# Substitutions in a minibinder against a DUF4304 protein

The target is the DUF4304 domain-containing protein of Aeromicrobium fastidiosum.

Target sequence: MPPLEPCHGSVWTRRPMAGASMQDHYRELVNGHLSPALRQRGFKGSAGRYVLPSATTWSLLELQKSAFSDRYHVRFTANLLVVSRSTWHHSGTAPTIASLCPQPGAEDERASAQVRLGMLASVHDVDDWWTVDPATDVATVAASFLTALDRHGMPWMKHRAGVMDRAG

Starting binder sequence: MTLREKNVKVFKDKVKKAEKELGGGDREKLRRKAKEIMRLTLEDALTPDRPAVLKEMEAEFNEVMK

Modelled complex:
């Protein structure tokens, strides 16, 4: 029998049991793995919202956890956004995915562009998401996400920013 | 299966589960829950897909609530 900690009711009742939430694992993934790695890549920000500094664009990465996640499975992705600073009229305030939701009838890709990281990384034009569950290690999930970001996400952001610079 | 089709399928499945769990006894509660599922599905949907996903979810919602 493994040795047990002394029975003190208040201390024992504070520890997670088999019902521990994958929401806690997702927070560790974001705060302990993704945020530091994004900062190493030049992003500023925290808690799922990050800016890649640029003189001419707002270049944003926003993590998105599915609203349908539960205590056993958390689904998440990243939304990537590049917006020309010259066309963004809220000086000093970075855009968000919500503030750039397309209005009916118009979108100018030379002024703004948005994509999900999972769509860029997918072989079959499927928006793949990452999952945190009891069978997966958060470091492994982080490595997979960062690989997709390095191979697909950051190049896409730099390309779109270049297109917007040339368009004026 | 497209992302739009997947979003609509998730909506249909969650509404069907909610209907089964409520047993048909509280139609107003089912209506509120189905509207919440619809809202959450749109938040997960890719932004350009939202109008099409909404249209399909509204059709299913109306069928279920008849």

All structures and binding effects described here are computed predictions that only experiment could confirm.

## 1. p.Asp44Ala

The starting binder is the first template, meaning the best design so far. It has no reliably placed complex, so its Asp44, in helix 2, has no assignable partners. Alanine here is predicted to diminish binding. The placement remains uncertain, and contacts cannot explain the loss.

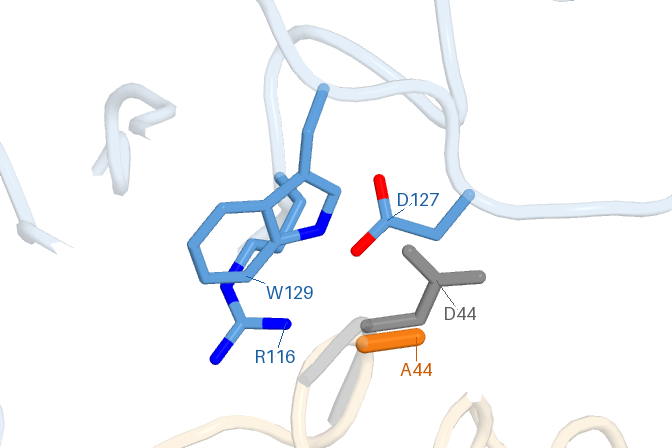
The p.Asp44Ala site with the old binder overlaid on the new pose, showing the old side chain in gray, the new in orange, and target Arg116, Asp127 and Trp129 in blue. Here and below, any dashes link polar atoms that lie close in one sampled model; the discussion ignores those that don't recur across predictions.

## 2. p.Asp44Val

The same aspartate, still without defined contacts, becomes a branched, nonpolar valine. The substitution is predicted to diminish binding. No dependable pose emerges, though two losses suggest that the carboxylate contributes something.

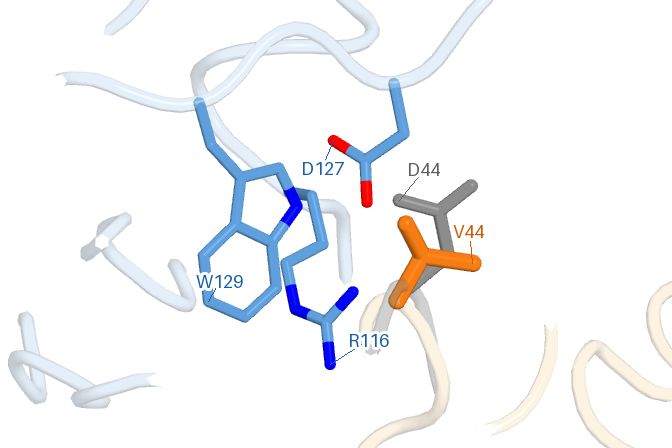
Overlay for p.Asp44Val, with target Arg116, Asp127 and Trp129.

## 3. p.Lys14Leu

Leucine replaces Lys14 in binder helix 1, whose partners are also undefined. Predicted binding is essentially unchanged, and the template stays. Trading this charge for a hydrocarbon does not settle the binder on the target.

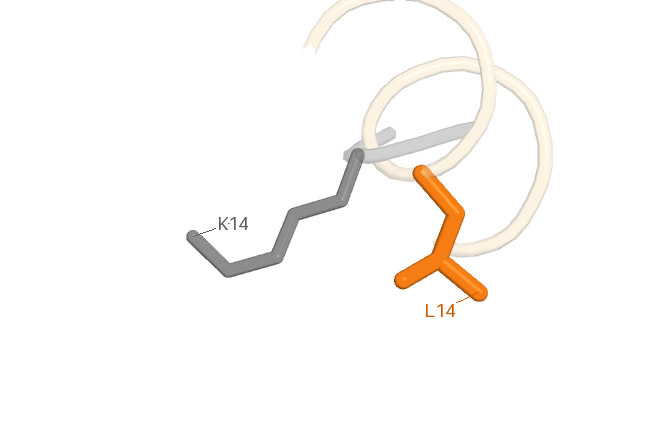
Overlay for p.Lys14Leu, with no target residue near enough to draw.

## 4. p.Asp44Ser

Binder Asp44, with no established contacts, is shortened to serine. This design is predicted to diminish binding. Its docking is unresolved, but a small polar group seems an inadequate replacement for the acid.

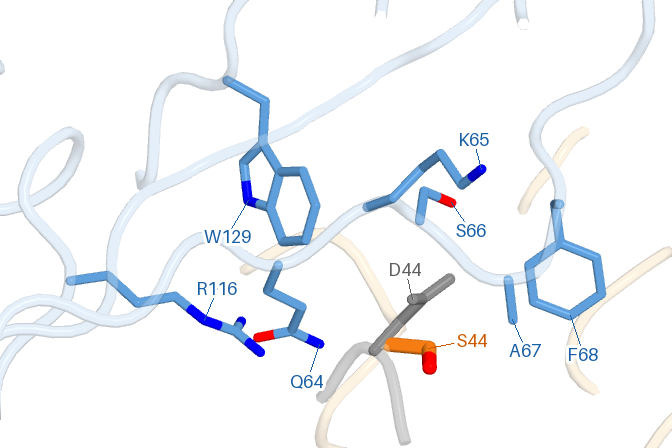
The p.Asp44Ser site, with target Gln64 through Phe68, Arg116 and Trp129.

## 5. p.Ala45Ile

Ala45, in the loop after binder helix 2 and without known partners, becomes isoleucine. The larger residue is predicted to diminish binding. Bulk may be unwelcome here, although there is no trustworthy complex in which to check.

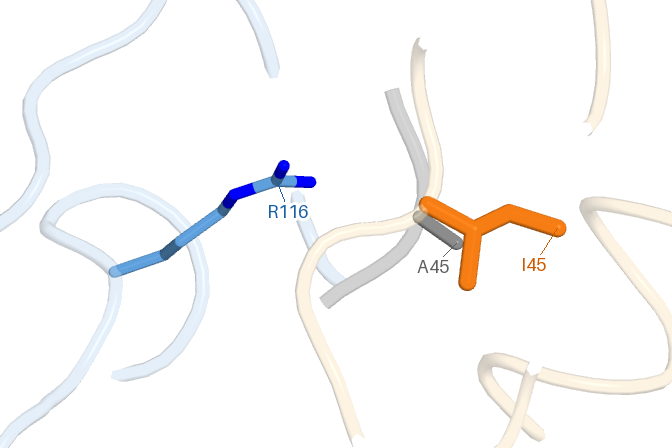
The p.Ala45Ile site, with target Arg116.

## 6. p.Leu40Lys

Lysine replaces Leu40 in binder helix 2, another residue without assignable contacts. The substitution is predicted to boost binding greatly, and this design becomes the template.

The binder now takes a defined position, with Lys40 resting against Ala67 and Phe68 in a target loop. Lysine plausibly suits this spot because its flexible methylene chain can cover nonpolar surface while its charged tip stays in water.

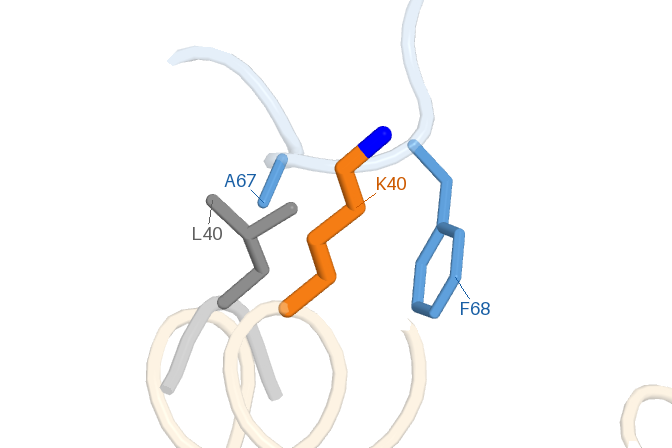
The p.Leu40Lys site, with target Ala67 and Phe68.

## 7. p.Lys40Thr

The template's Lys40, lying against target Ala67 and Phe68, changes to threonine. This is predicted to diminish binding sharply. The complex loses its definition, suggesting that polarity alone is insufficient and that lysine's reach or charge matters.

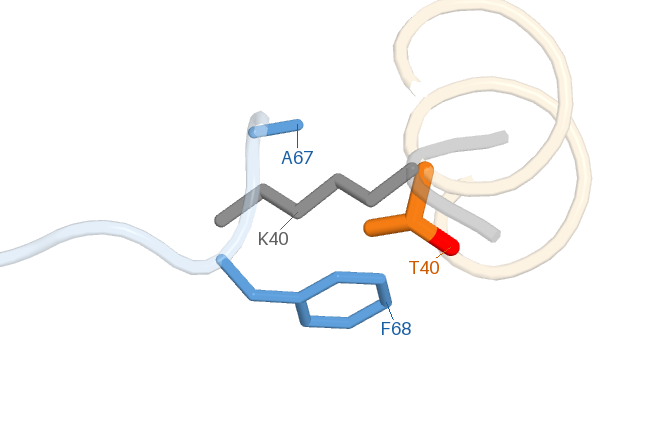
The p.Lys40Thr site, with target Ala67 and Phe68.

## 8. p.Ala45Asp

Aspartate replaces binder Ala45, whose backbone hydrogen-bonds to Arg116 on a target strand. The change is predicted to diminish binding.

Asp45 only grazes Arg116, and the backbone bond is gone, as is another from the backbone of binder Glu43 to target Gln64. An acid beside an arginine looks attractive, but the larger side chain probably shifts the main chain out of bonding position.

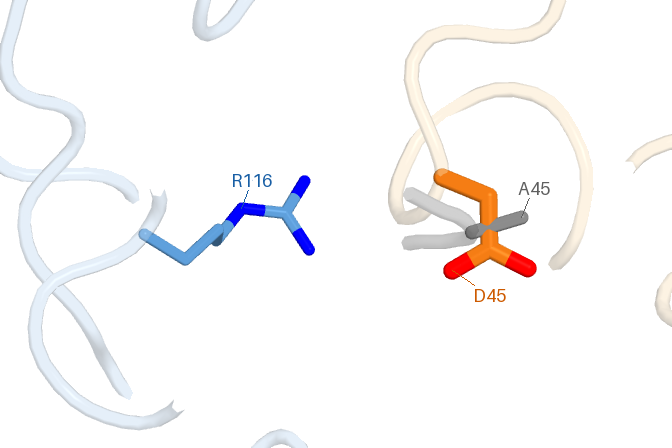
The p.Ala45Asp site, with target Arg116.

## 9. p.Asp44Ser

Serine is now tried in the Lys40 template. Here binder Asp44 hydrogen-bonds to target Ser66 and the backbone of Ala67, and sits against Ser66 and Trp129, while its own backbone bonds to target Arg116. The substitution is predicted to diminish binding severely. No reliable pose survives, probably because one short hydroxyl cannot do the work of two carboxylate oxygens.

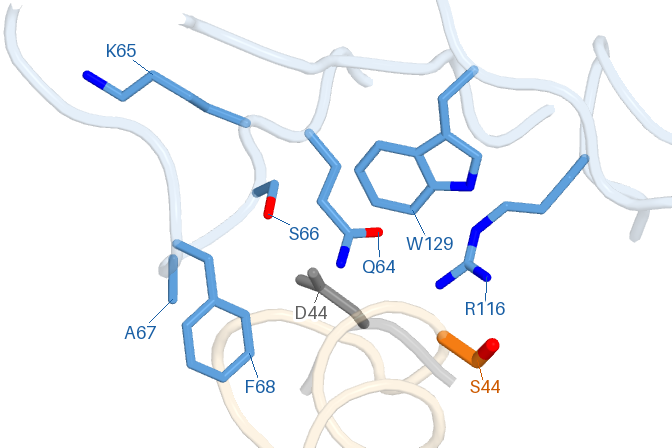
The p.Asp44Ser site, with target Ser66, Ala67, Arg116, Trp129 and neighbors.

## 10. p.Asp44Asn

Binder Asp44, engaged with target Ser66, Ala67, Arg116 and Trp129, becomes its neutral amide counterpart. Even this modest change is predicted to diminish binding greatly.

Asn44 keeps the hydrogen bonds and the packing with Ser66, losing only the Trp129 contact. That hardly accounts for so large a drop. A charged carboxylate may accept stronger hydrogen bonds than an amide of similar shape.

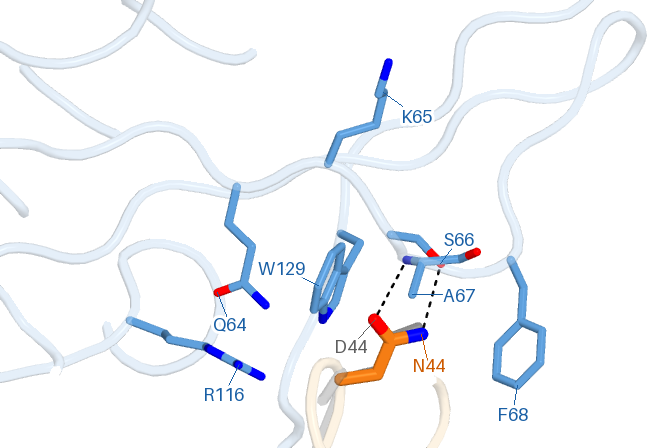
The p.Asp44Asn site, with target Ser66, Ala67, Arg116, Trp129 and neighbors.

## 11. p.Ala45Gln

Glutamine takes the place of binder Ala45, which bonds through its backbone to target Arg116. The design is predicted to diminish binding. Gln45 merely brushes Arg116, without that bond. Since glutamine is neutral, size is the likelier problem.

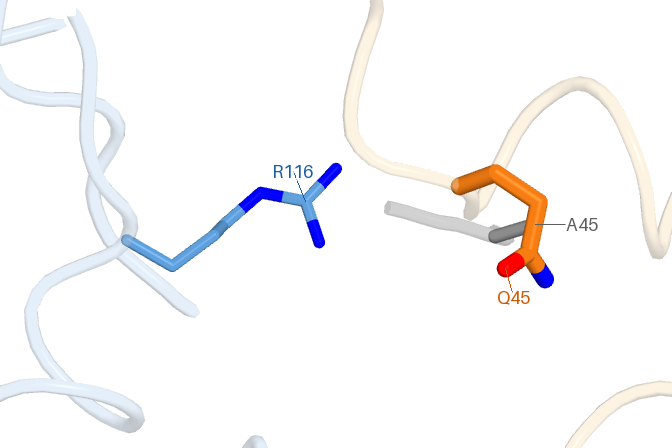
The p.Ala45Gln site, with target Arg116.

## 12. p.Ala45Glu

The same alanine, with its backbone link to target Arg116, becomes glutamate. This substitution is predicted to diminish binding steeply.

The link disappears, and Glu45 lies near the negatively charged target Asp127. Binder Leu3 loses its contact with Asp127, while binder Leu46 gains one with target Ile97. Repulsion added to bulk could explain why glutamate fares worse than glutamine; the shorter aspartate may keep its charge farther away.

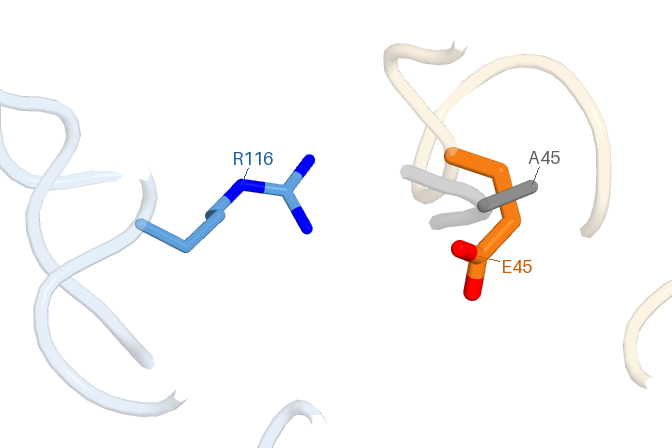
The p.Ala45Glu site, with target Arg116.

## 13. p.Arg50Leu

Arg50, in binder helix 3, has no persistent contact with the target. Replacing it with leucine is predicted to diminish binding. Leu50 finds no lasting partner either, so the contacts leave this result unexplained.

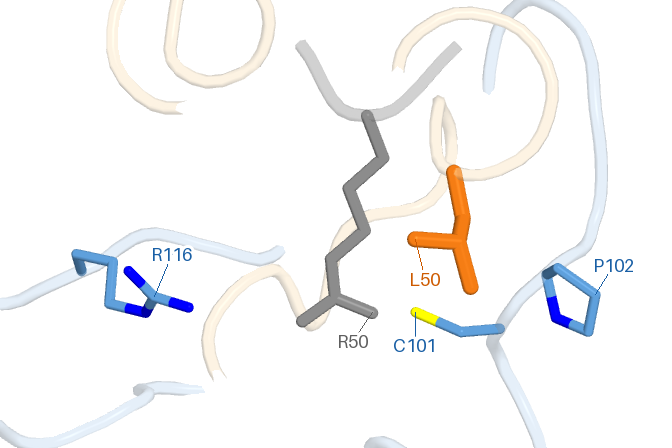
The p.Arg50Leu site, with target Cys101, Pro102 and Arg116.

## 14. p.Lys40Val

Valine replaces binder Lys40, the neighbor of target Ala67 and Phe68. It is predicted to diminish binding greatly, and the docking becomes uncertain. Leucine, threonine and valine are all shorter than lysine, branched and uncharged, so the series cannot separate shape from charge.

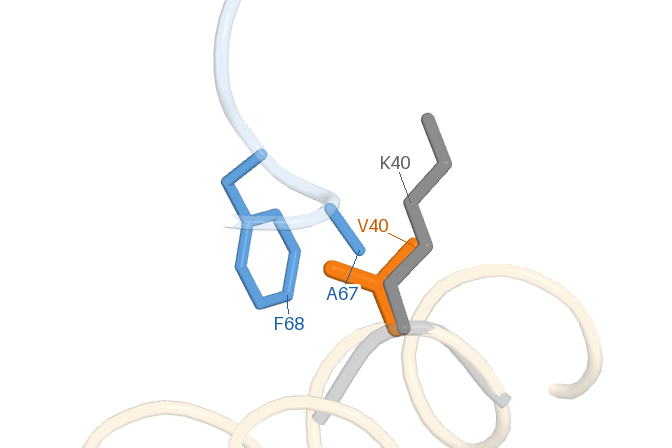
The p.Lys40Val variant overlaid on the template's pose, with target Ala67 and Phe68.

## 15. p.Asp44Phe

Binder Asp44, bonded to the target's Ser66–Ala67 loop and Arg116 and touching Trp129, becomes phenylalanine. The ring is predicted to diminish binding drastically. The binder can no longer be placed with confidence, presumably because the ring needs more room and cannot replace the side-chain hydrogen bonds.

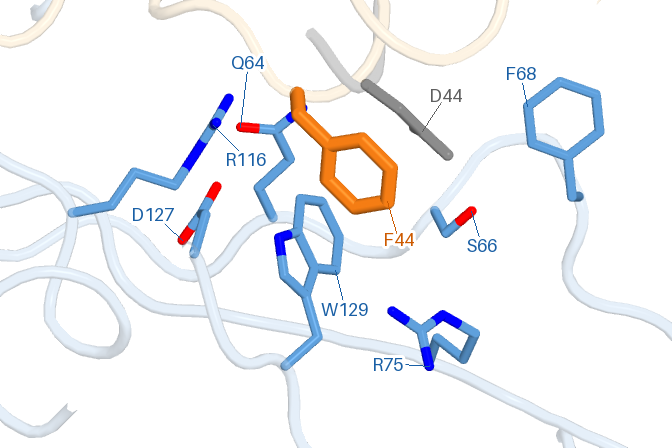
The p.Asp44Phe site, with target Gln64, Ser66, Phe68, Arg75, Arg116, Asp127 and Trp129.

## 16. p.Leu3Asn

Asparagine replaces Leu3, which lies early in binder helix 1 and leans on target Asp127. The substitution is predicted to boost binding strongly, and it joins Lys40 in a new template.

Asn3 hydrogen-bonds to the backbones of target Asp125 and Asp127 and fits against Val126 and Asp127. Binder Leu46 also gains contact with Asp127. An amide likely suits this acidic loop because it can pair with exposed main-chain groups, which leucine can only cover.

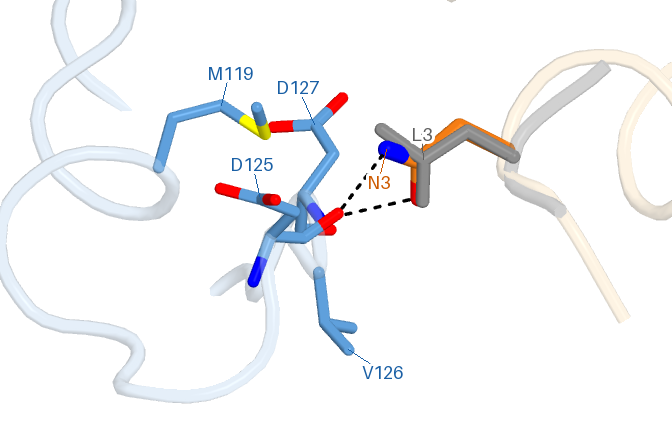
The p.Leu3Asn site, with target Met119, Asp125, Val126 and Asp127.

## 17. p.Asp44Leu

In the updated template, Asp44 retains its contacts with target Ser66, Ala67, Arg116 and Trp129. Leucine in its place is predicted to diminish binding heavily. The pose becomes unreliable. Leucine branches as aspartate does, so the missing polar chemistry is the probable cause.

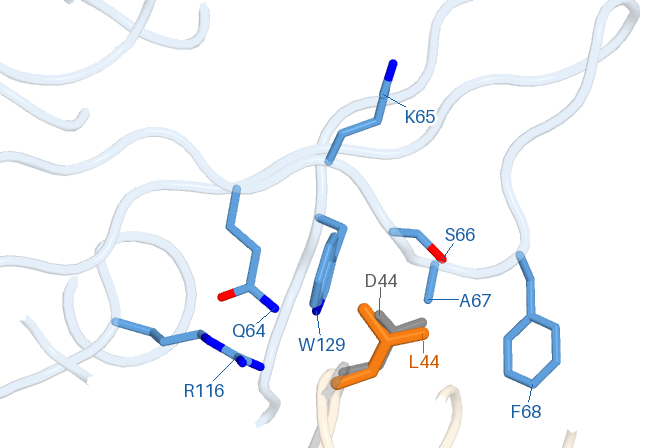
The p.Asp44Leu variant overlaid on the template's pose, with target Ser66, Ala67, Arg116, Trp129 and neighbors.

## 18. p.Lys14Gly

Binder Lys14, which touches target Phe68, is cut back to glycine. Predicted binding stays about level, and the template is retained. Gly14 makes no stable target contact, implying that the lysine's contact contributes little.

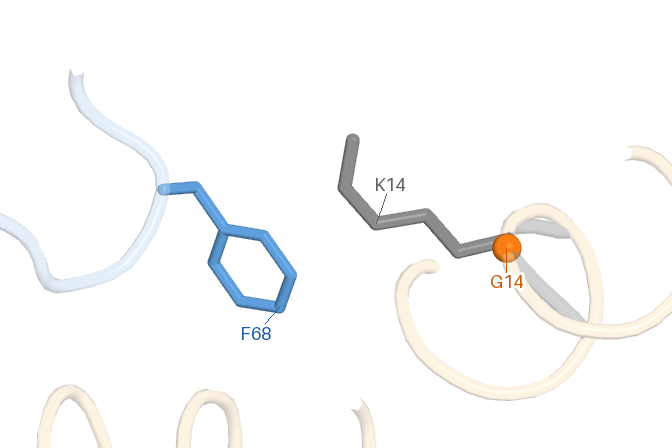
The p.Lys14Gly site, with target Phe68.

## The resulting binder

Design 16, carrying p.Leu3Asn + p.Leu40Lys, is the best overall. The pair is predicted to boost binding greatly over the start, with a confidently modelled interface.

Final sequence: MTNREKNVKVFKDKVKKAEKELGGGDREKLRRKAKEIMRKTLEDALTPDRPAVLKEMEAEFNEVMK

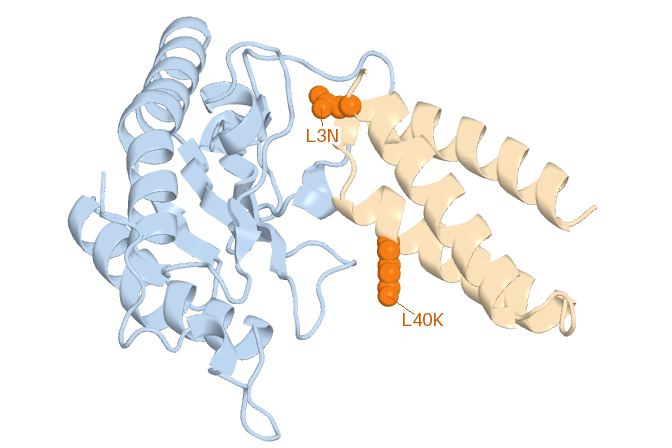
The final complex, with the target pale blue, the binder pale orange and the side chains from p.Leu3Asn + p.Leu40Lys as orange spheres.

## What the target wants from a binder

The predictions favor aspartate at binder position 44, bonding to the target's Ser66–Ala67 loop beside Trp129. Every replacement tried, even asparagine, lowers predicted binding. At position 45 they favor alanine, whose small size appears to preserve a backbone bond to target Arg116. Larger residues are best avoided there, especially glutamate, which approaches target Asp127.

They also favor two polar side chains over leucine: a long, charged lysine at position 40 against target Ala67 and Phe68, and asparagine at position 3 against the backbone of the target's Asp125–Asp127 loop. Short, branched residues are disfavored at position 40.

In the model, binder Val10, Ile37 and Thr41 surround target Phe68, and binder Leu46 meets target Arg116, Met119 and Asp127. Binder Glu43 and Thr47 hydrogen-bond to target Gln64 and Gln114, respectively. The needs of these positions remain untested, and contact alone is an imperfect guide: binder Lys14 touches Phe68 yet seems dispensable, whereas binder Arg50 is favored over leucine although the final model puts it near the like charge of target Arg116.